# A nanobody interface on the thiosulfate sulfurtransferase GlpE

The starting design is a 122-residue nanobody modelled against the thiosulfate sulfurtransferase GlpE from Clostridia, or possibly one domain of it.

Target sequence: MFQIETISAKMLDYYVERSDAVIIDLRDPAAYRRGHVRNAVNIPYRELEEYLEKKQDQKYHFPKDKLLIFYCDRGGASMQAARSLARQGCRTRSVIGGFAAYRGRNLVRG

Starting nanobody: QVQLQESGGGLVQAGGSLRLSCAASGNIDIPLREGWYRQAPGKEREFVASISGLGSTDYADSVKGRFTISRDNAKNTVYLQMNSLKPEDTAVYYCAVLFMGRGPNAGIDEYWGQGTQVTVSS

Folding the sequences together gives this model.
Amino acid sequence: MFQIETISAKMLDYYVERSDAVIIDLRDPAAYRRGHVRNAVNIPYRELEEYLEKKQDQKYHFPKDKLLIFYCDRGGASMQAARSLARQGCRTRSVIGGFAAYRGRNLVRG
Amino acid sequence: QVQLQESGGGLVQAGGSLRLSCAASGNIDIPLREGWYRQAPGKEREFVASISGLGSTDYADSVKGRFTISRDNAKNTVYLQMNSLKPEDTAVYYCAVLFMGRGPNAGIDEYWGQGTQVTVSS
């Protein structure tokens, strides 16, 4: 039985208000400010990579008791992020088609 | 819990300078991003500047070249040096910090200060 690592962009609206999920926007800060999914936390992918490379020397911990939902612009980086965190024991999902595919009701700026 | 205290605001004439401070205290963990935002009366809050836990800085176009964000890790304090101030910089300035909590059950949390008034007279 396969664990699904991806979700559709439409599913983001379901997770916005859930306390057992964290939505992570991997785009650069300017893109995030121009528009993002409400409650998403901005962790640019380059910074995420550096945090992960330094995990042995620093205590960077991502929550293991929450679903980590990653999106980027079109889905490539978010799949890499989801796999990297899953290897560390986190529950993860990547959004198919990224923010470019999002048409939901929780689009905000700032 | 993390507590943020802004200071350094006040009244200054156009062309002047101010340095804002944001001191973080409490159960502080690893900062992912620290920043300054401002809100003028009747307007939406807007981004001013940020610094990442890795030292990368970002600025709004309206303040580039005039404002500088920096961090003193020993004091857990973030600074905003504001030079060449203009009347349009008048606002309440807020610091905000995004923390990654410690341990496998900790979350990613955002904290805001109470704000400090900056008034630039012409």

Residues are numbered sequentially along each chain, not by an antibody convention. All structures and binding changes come from a prediction model's assessment of each interface, and none is measured.

The nanobody engages the target with all three CDR loops. In CDR1, L32 rests on target I43 and Y51, and R33 forms a salt bridge with target E47. In CDR2, L54 lies along the target helix carrying E47, E50 and Y51, while D58 pairs with the target's own R33. CDR3 places L98 on target V41, I108 on V41 and F62, and M100 against the Y60–F62 loop.

Every mutation is in the nanobody. Each mutant is built on, and compared with, the working design, meaning the best one so far.

## CDR3 and the target's hydrophobic patch

N105Y ranks far worse than the starting design. The CDR3 asparagine lies against target D65, whereas with tyrosine the model cannot place the nanobody reliably. A large ring may fit poorly beside this charged loop, but there are no dependable new contacts to confirm that.

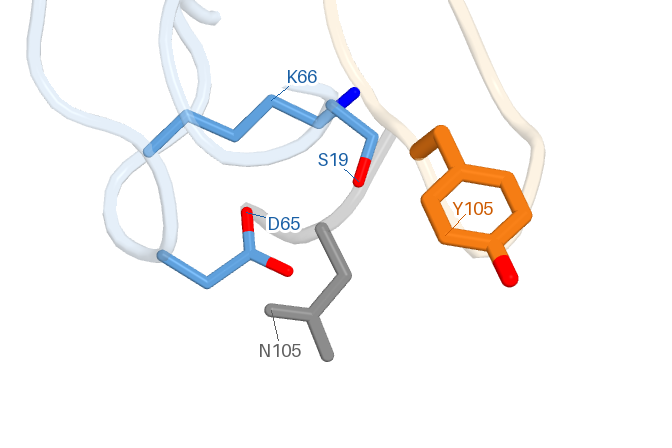
N105Y overlaid on the earlier pose near target S19, D65 and K66, with the old side chain gray, the new one orange and target residues blue. Each close-up shows one of several predicted models, with close polar atoms joined by dashes; some don't hold up in repeat predictions, and the text doesn't count them.

L32V+G53F+I108L also scores far below the starting design. Originally, L32 contacts target I43 and Y51 and hydrogen-bonds to Y51 through its backbone, G53 grazes Y51, and I108 covers V41 and F62. The mutant has no well-defined binding position, and the loss cannot be assigned to any one mutation.

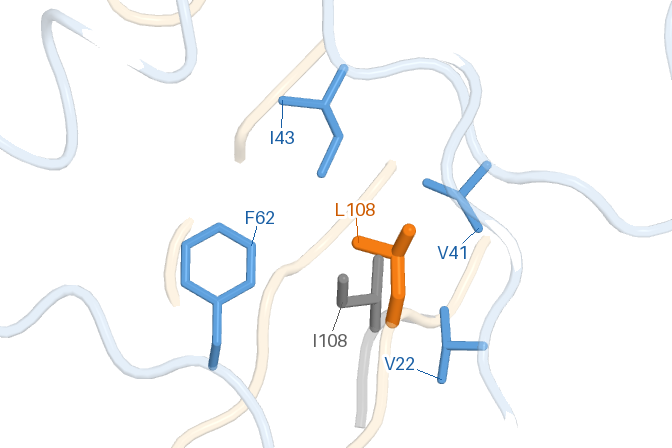
I108L overlaid on the earlier pose, with target V22, V41, I43 and F62.

D29A+I108L is predicted to improve binding and becomes the working design. Position 29 in CDR1 makes no lasting contact as either residue. At 108, leucine gives up target V41, keeps F62 and adds I24, I43 and P63. Leucine branches farther from the backbone than isoleucine, which may let it spread across this hydrophobic patch, although the pair does not separate its effect from that of D29A.

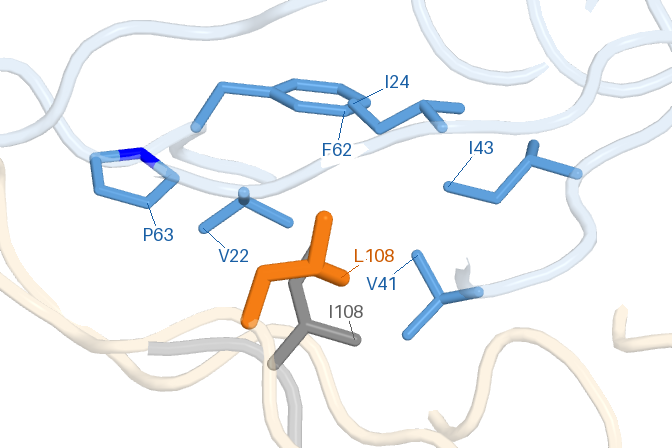
I108L among target V22, I24, V41, I43, F62 and P63.

## CDR2 and CDR1 along the target surface

S52Y+G53W+E110L ranks better, and all three mutations are carried forward. In CDR2, S52 only brushes target E47 and Y51, whereas Y52 lies against P29, N42 and P44 and hydrogen-bonds to N42. G53 offers just a backbone hydrogen bond to target Y51. W53 makes its backbone bond to E47 instead and covers E47, E50, Y51 and Q56. Position 110 stays clear of the target.

The surroundings adjust too: nanobody L54 gains a backbone bond to target E47 and framework F47 reaches target G110, while L32 loses target Y51 and Y60. The added aromatic surface is a plausible source of the gain, though no mutation is tested alone.

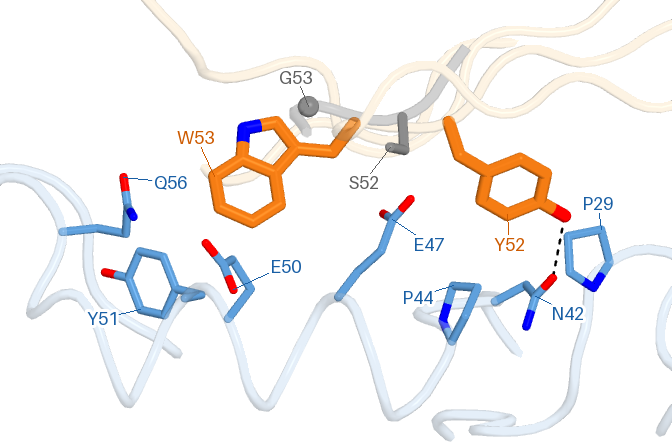
S52Y and G53W with target P29, N42, P44, E47, E50, Y51 and Q56.

Predicted binding is much weaker with R33S. By this stage the CDR1 arginine rests on target Y32, and serine merely skims N42. New contacts of nanobody Y52 with target E47 and of L98 with I43 do not compensate. The position appears to need a side chain long enough to reach the Y32 ring.

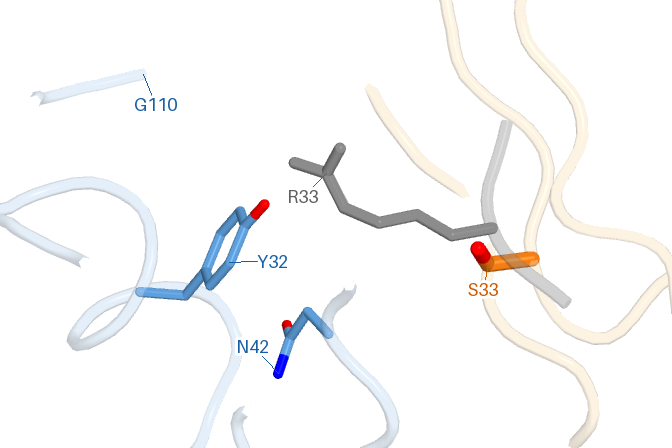
R33S near target Y32, N42 and G110.

I30L scores above the working design and replaces it. Both isomers lie against target Y60 from CDR1. Elsewhere, nanobody G101 gains a backbone-to-backbone hydrogen bond with target H61, and L108 loses a contact with V22. Leucine may let the neighbouring CDR3 settle more closely, but its own contacts do not explain the gain.

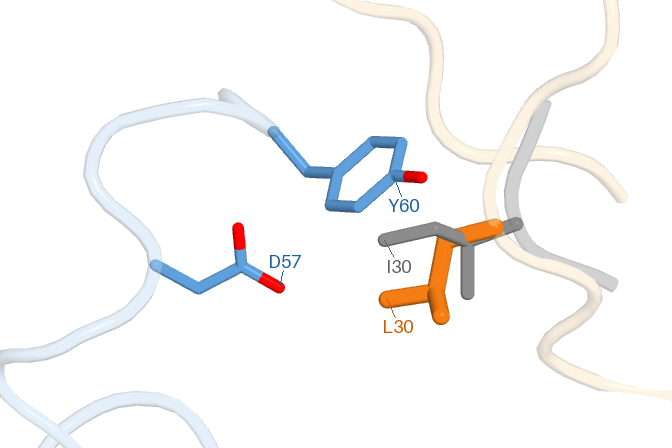
I30L beside target D57 and Y60.

## The CDR3 and CDR2 contact sites

D58P+G103L+L108W is strongly disfavored by the calculation. P58 keeps target P29 but loses the salt bridge to target R33, and L103 loses the backbone hydrogen bond that glycine makes with K59. W108 stays on the hydrophobic patch, exchanging target I24 for V22. Nanobody L32 and R33 also leave target I43 and Y32, respectively. Lost polar bonds and added bulk could each contribute.

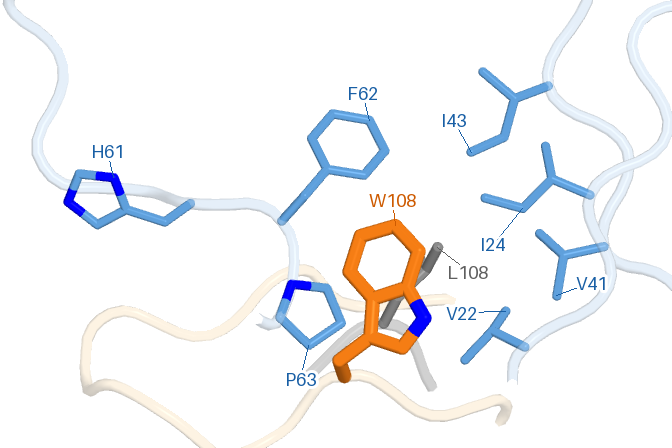
L108W among target V22, I24, V41, I43, H61, F62 and P63.

L98F ranks far worse. Leucine and phenylalanine both contact target V41, so the ring finds no new partner. Nanobody L108 regains target V22, and the G101 bond to H61 disappears. The larger side chain may nudge CDR3 out of place, though these small changes do not fully account for so large a drop.

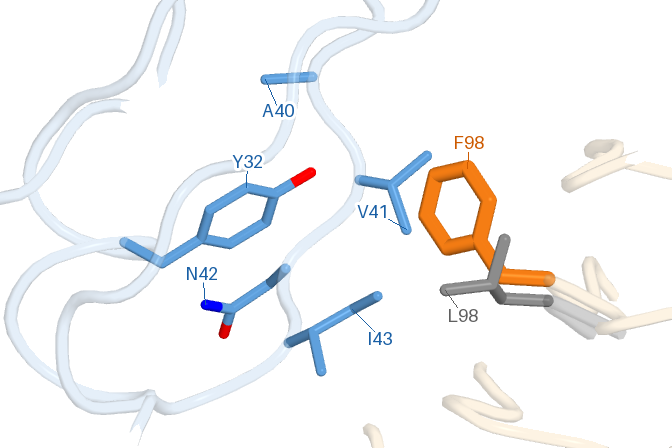
L98F with target Y32, A40, V41, N42 and I43.

L54W is predicted to impair binding severely. The CDR2 leucine lies on target E47 and E50 and bonds to E47 through its backbone, while the tryptophan mutant yields no trustworthy arrangement of the complex. There may be too little room for a second tryptophan next to W53.

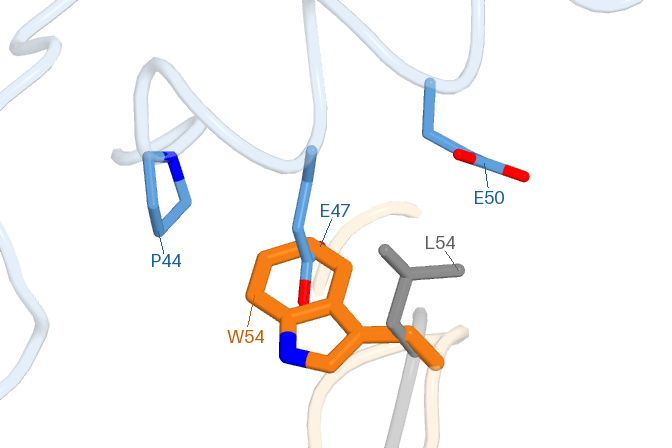
L54W overlaid on the earlier pose, with target P44, E47 and E50.

L54T likewise scores far below the working design. Threonine still touches target E47 and E50 and hydrogen-bonds to E47. However, nanobody L32 loses target I43, F47 loses G110, and R33 trades Y32 for a bond to the N42 backbone. With both a larger and a smaller residue disfavored, leucine's size and shape seem to matter more than adding a polar group beside the glutamates.

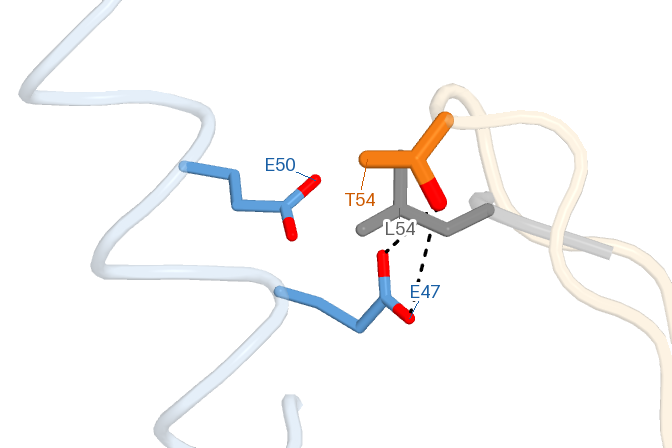
L54T against target E47 and E50.

## Around the target's Y60 loop

With L30F+M100Q, predicted binding is far weaker. In the working design, L30 touches target Y60, and M100 sits among Y51, Y60, H61 and F62. The mutant's placement is too uncertain to assign contacts. A polar amide may suit this aromatic cluster less well than methionine's flexible, nonpolar chain, but L30F could be equally responsible.

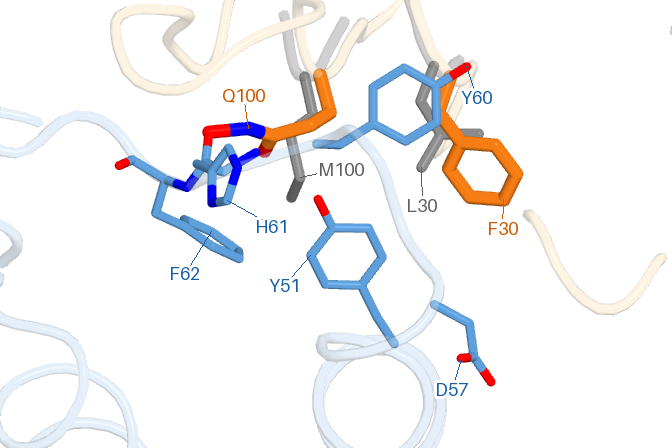
L30F and M100Q with target Y51, D57, Y60, H61 and F62.

G101M ranks about level with the working design and is not retained. The glycine's backbone bond to target H61 is lost, and methionine only grazes Y60 and H61. This suggests that the bond is dispensable, and that its loss alone is unlikely to explain the L98F result.

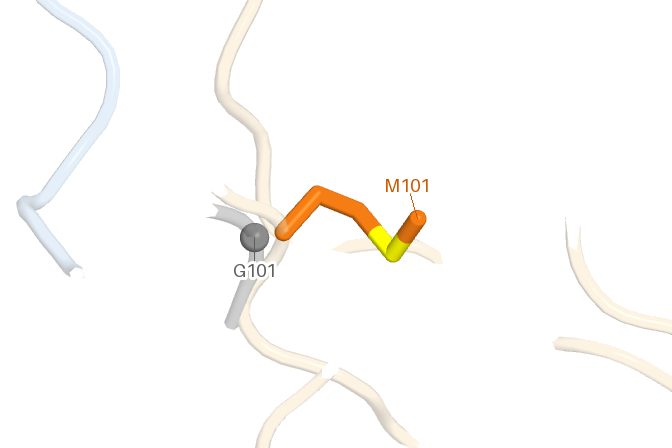
G101M, with no target residue close enough to be drawn.

R33F+L98I+M100R ranks far worse. The nanobody shifts on the target, and F33 contacts V41 and I43 instead of Y32, while I98 keeps V41. R100 leaves the Y60–F62 loop and forms hydrogen bonds with target Y51, L52 and Q88. Nanobody L30 loses target Y60, and F47 loses target R33 and G110. The new bonds apparently cannot replace the original packing, though the three mutations are not separable.

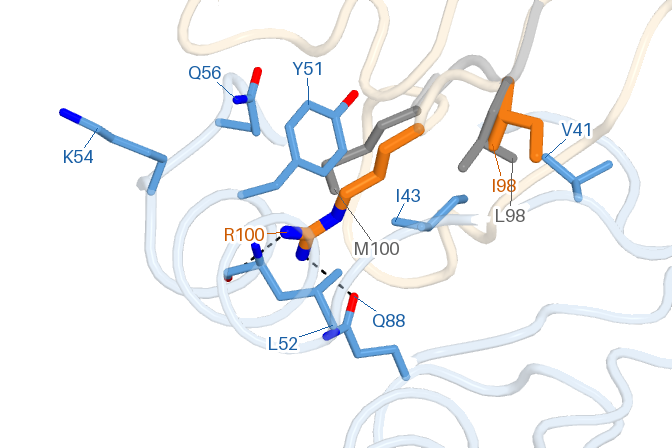
M100R and L98I, with the old binder overlaid on the new pose, near target V41, I43, Y51, L52 and Q88.

## Contacts with target R33, Y60 and F62

D58Y is disfavored by the calculation. Aspartate contacts target P29 and R33 and forms a salt bridge with the arginine, whereas tyrosine keeps only P29. The nanobody's R33 also loses target Y32. Since the proline-containing mutant gives up the same salt bridge, both results are consistent with a preference for negative charge here.

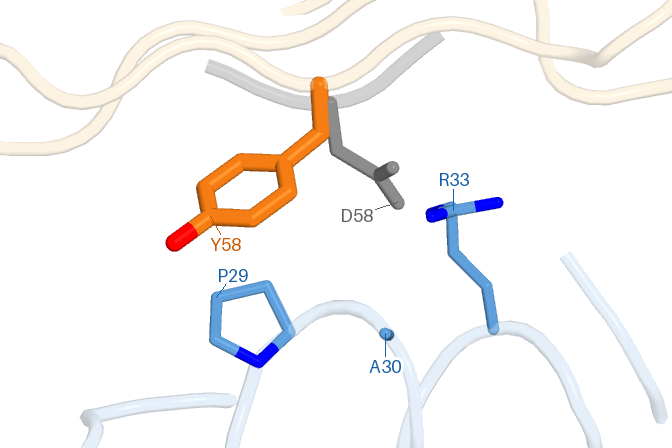
D58Y near target P29, A30 and R33.

L30I+L108I, which restores two starting residues, scores far below the working design. I30 touches target Y51 as well as Y60, but I108 holds only F62 and P63, losing I24 and I43. Contacts from nanobody R33, F47 and G101 also drop out. The fall is larger than the earlier gain from I30L alone, which suggests that leucine at 108 contributes too.

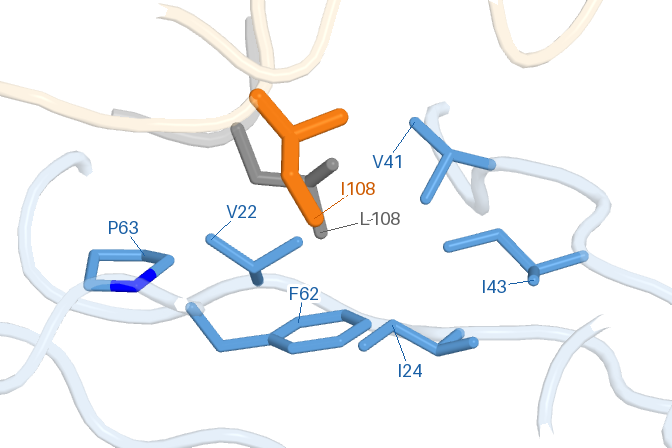
L108I among target V22, I24, V41, I43, F62 and P63.

L30W+P104L is predicted to weaken binding greatly. W30 adds target Y51 to the Y60 contact, and position 104 has no persistent contact as either residue. Meanwhile, nanobody R33 loses target Y32, G101 loses its bond to H61, and L108 loses P63. The bulky ring may displace nearby loops, or removing proline may loosen CDR3.

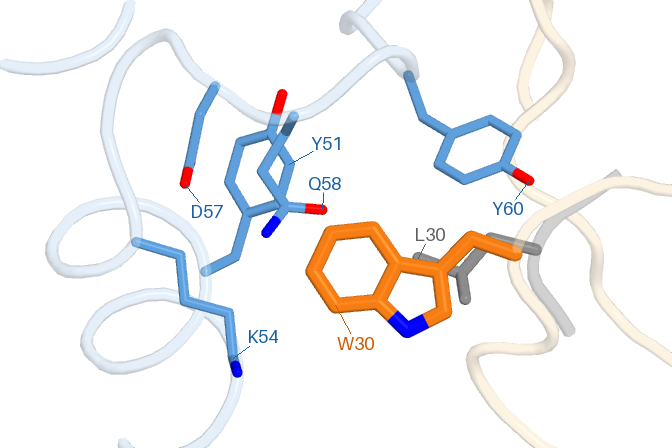
L30W near target Y51, K54, D57, Q58 and Y60.

## The complete interface

The best design overall is D29A+I30L+S52Y+G53W+I108L+E110L. It ranks far better than the starting design, and its interface is predicted with confidence.

Final nanobody: QVQLQESGGGLVQAGGSLRLSCAASGNIALPLREGWYRQAPGKEREFVASIYWLGSTDYADSVKGRFTISRDNAKNTVYLQMNSLKPEDTAVYYCAVLFMGRGPNAGLDLYWGQGTQVTVSS

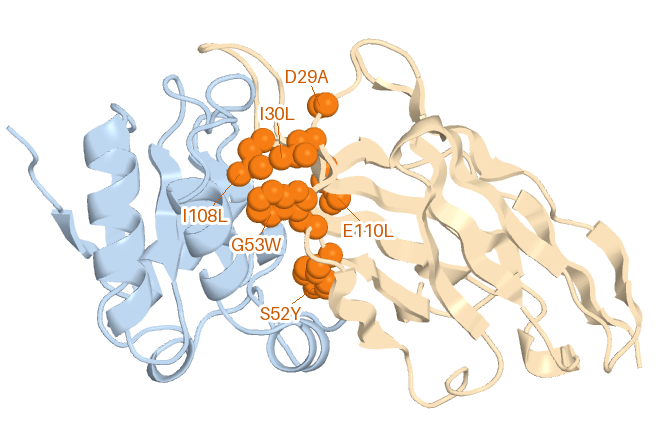
The final complex, with the target pale blue, the nanobody pale orange and side chains that differ from the start as orange spheres.

On this target, the predictions favor closely fitted nonpolar side chains in CDR3: leucine at 108 on target I24, I43, F62 and P63, leucine at 98 on V41, and methionine at 100 among Y51, Y60, H61 and F62. In CDR1, they favor leucine at 30 against target Y60 and a long arginine at 33 against Y32, with L32 remaining on I43.

In CDR2, the favored combination is tyrosine at 52 on target P29, N42 and P44, tryptophan at 53 and leucine at 54 along the E47 helix, and aspartate at 58 opposite target R33. Support for positions 32, 52, 53 and 100 comes only from combined mutations.

The calculation disfavors aromatic residues at 54, 58, 98 and 105, and short polar replacements at 33 and 54. Mutants with an aromatic residue at 30 or 108, or a polar one at 100, also rank poorly, though always alongside other changes. Added bulk is favored only in the mutant that fills positions 52 and 53, where small residues leave target surface uncovered.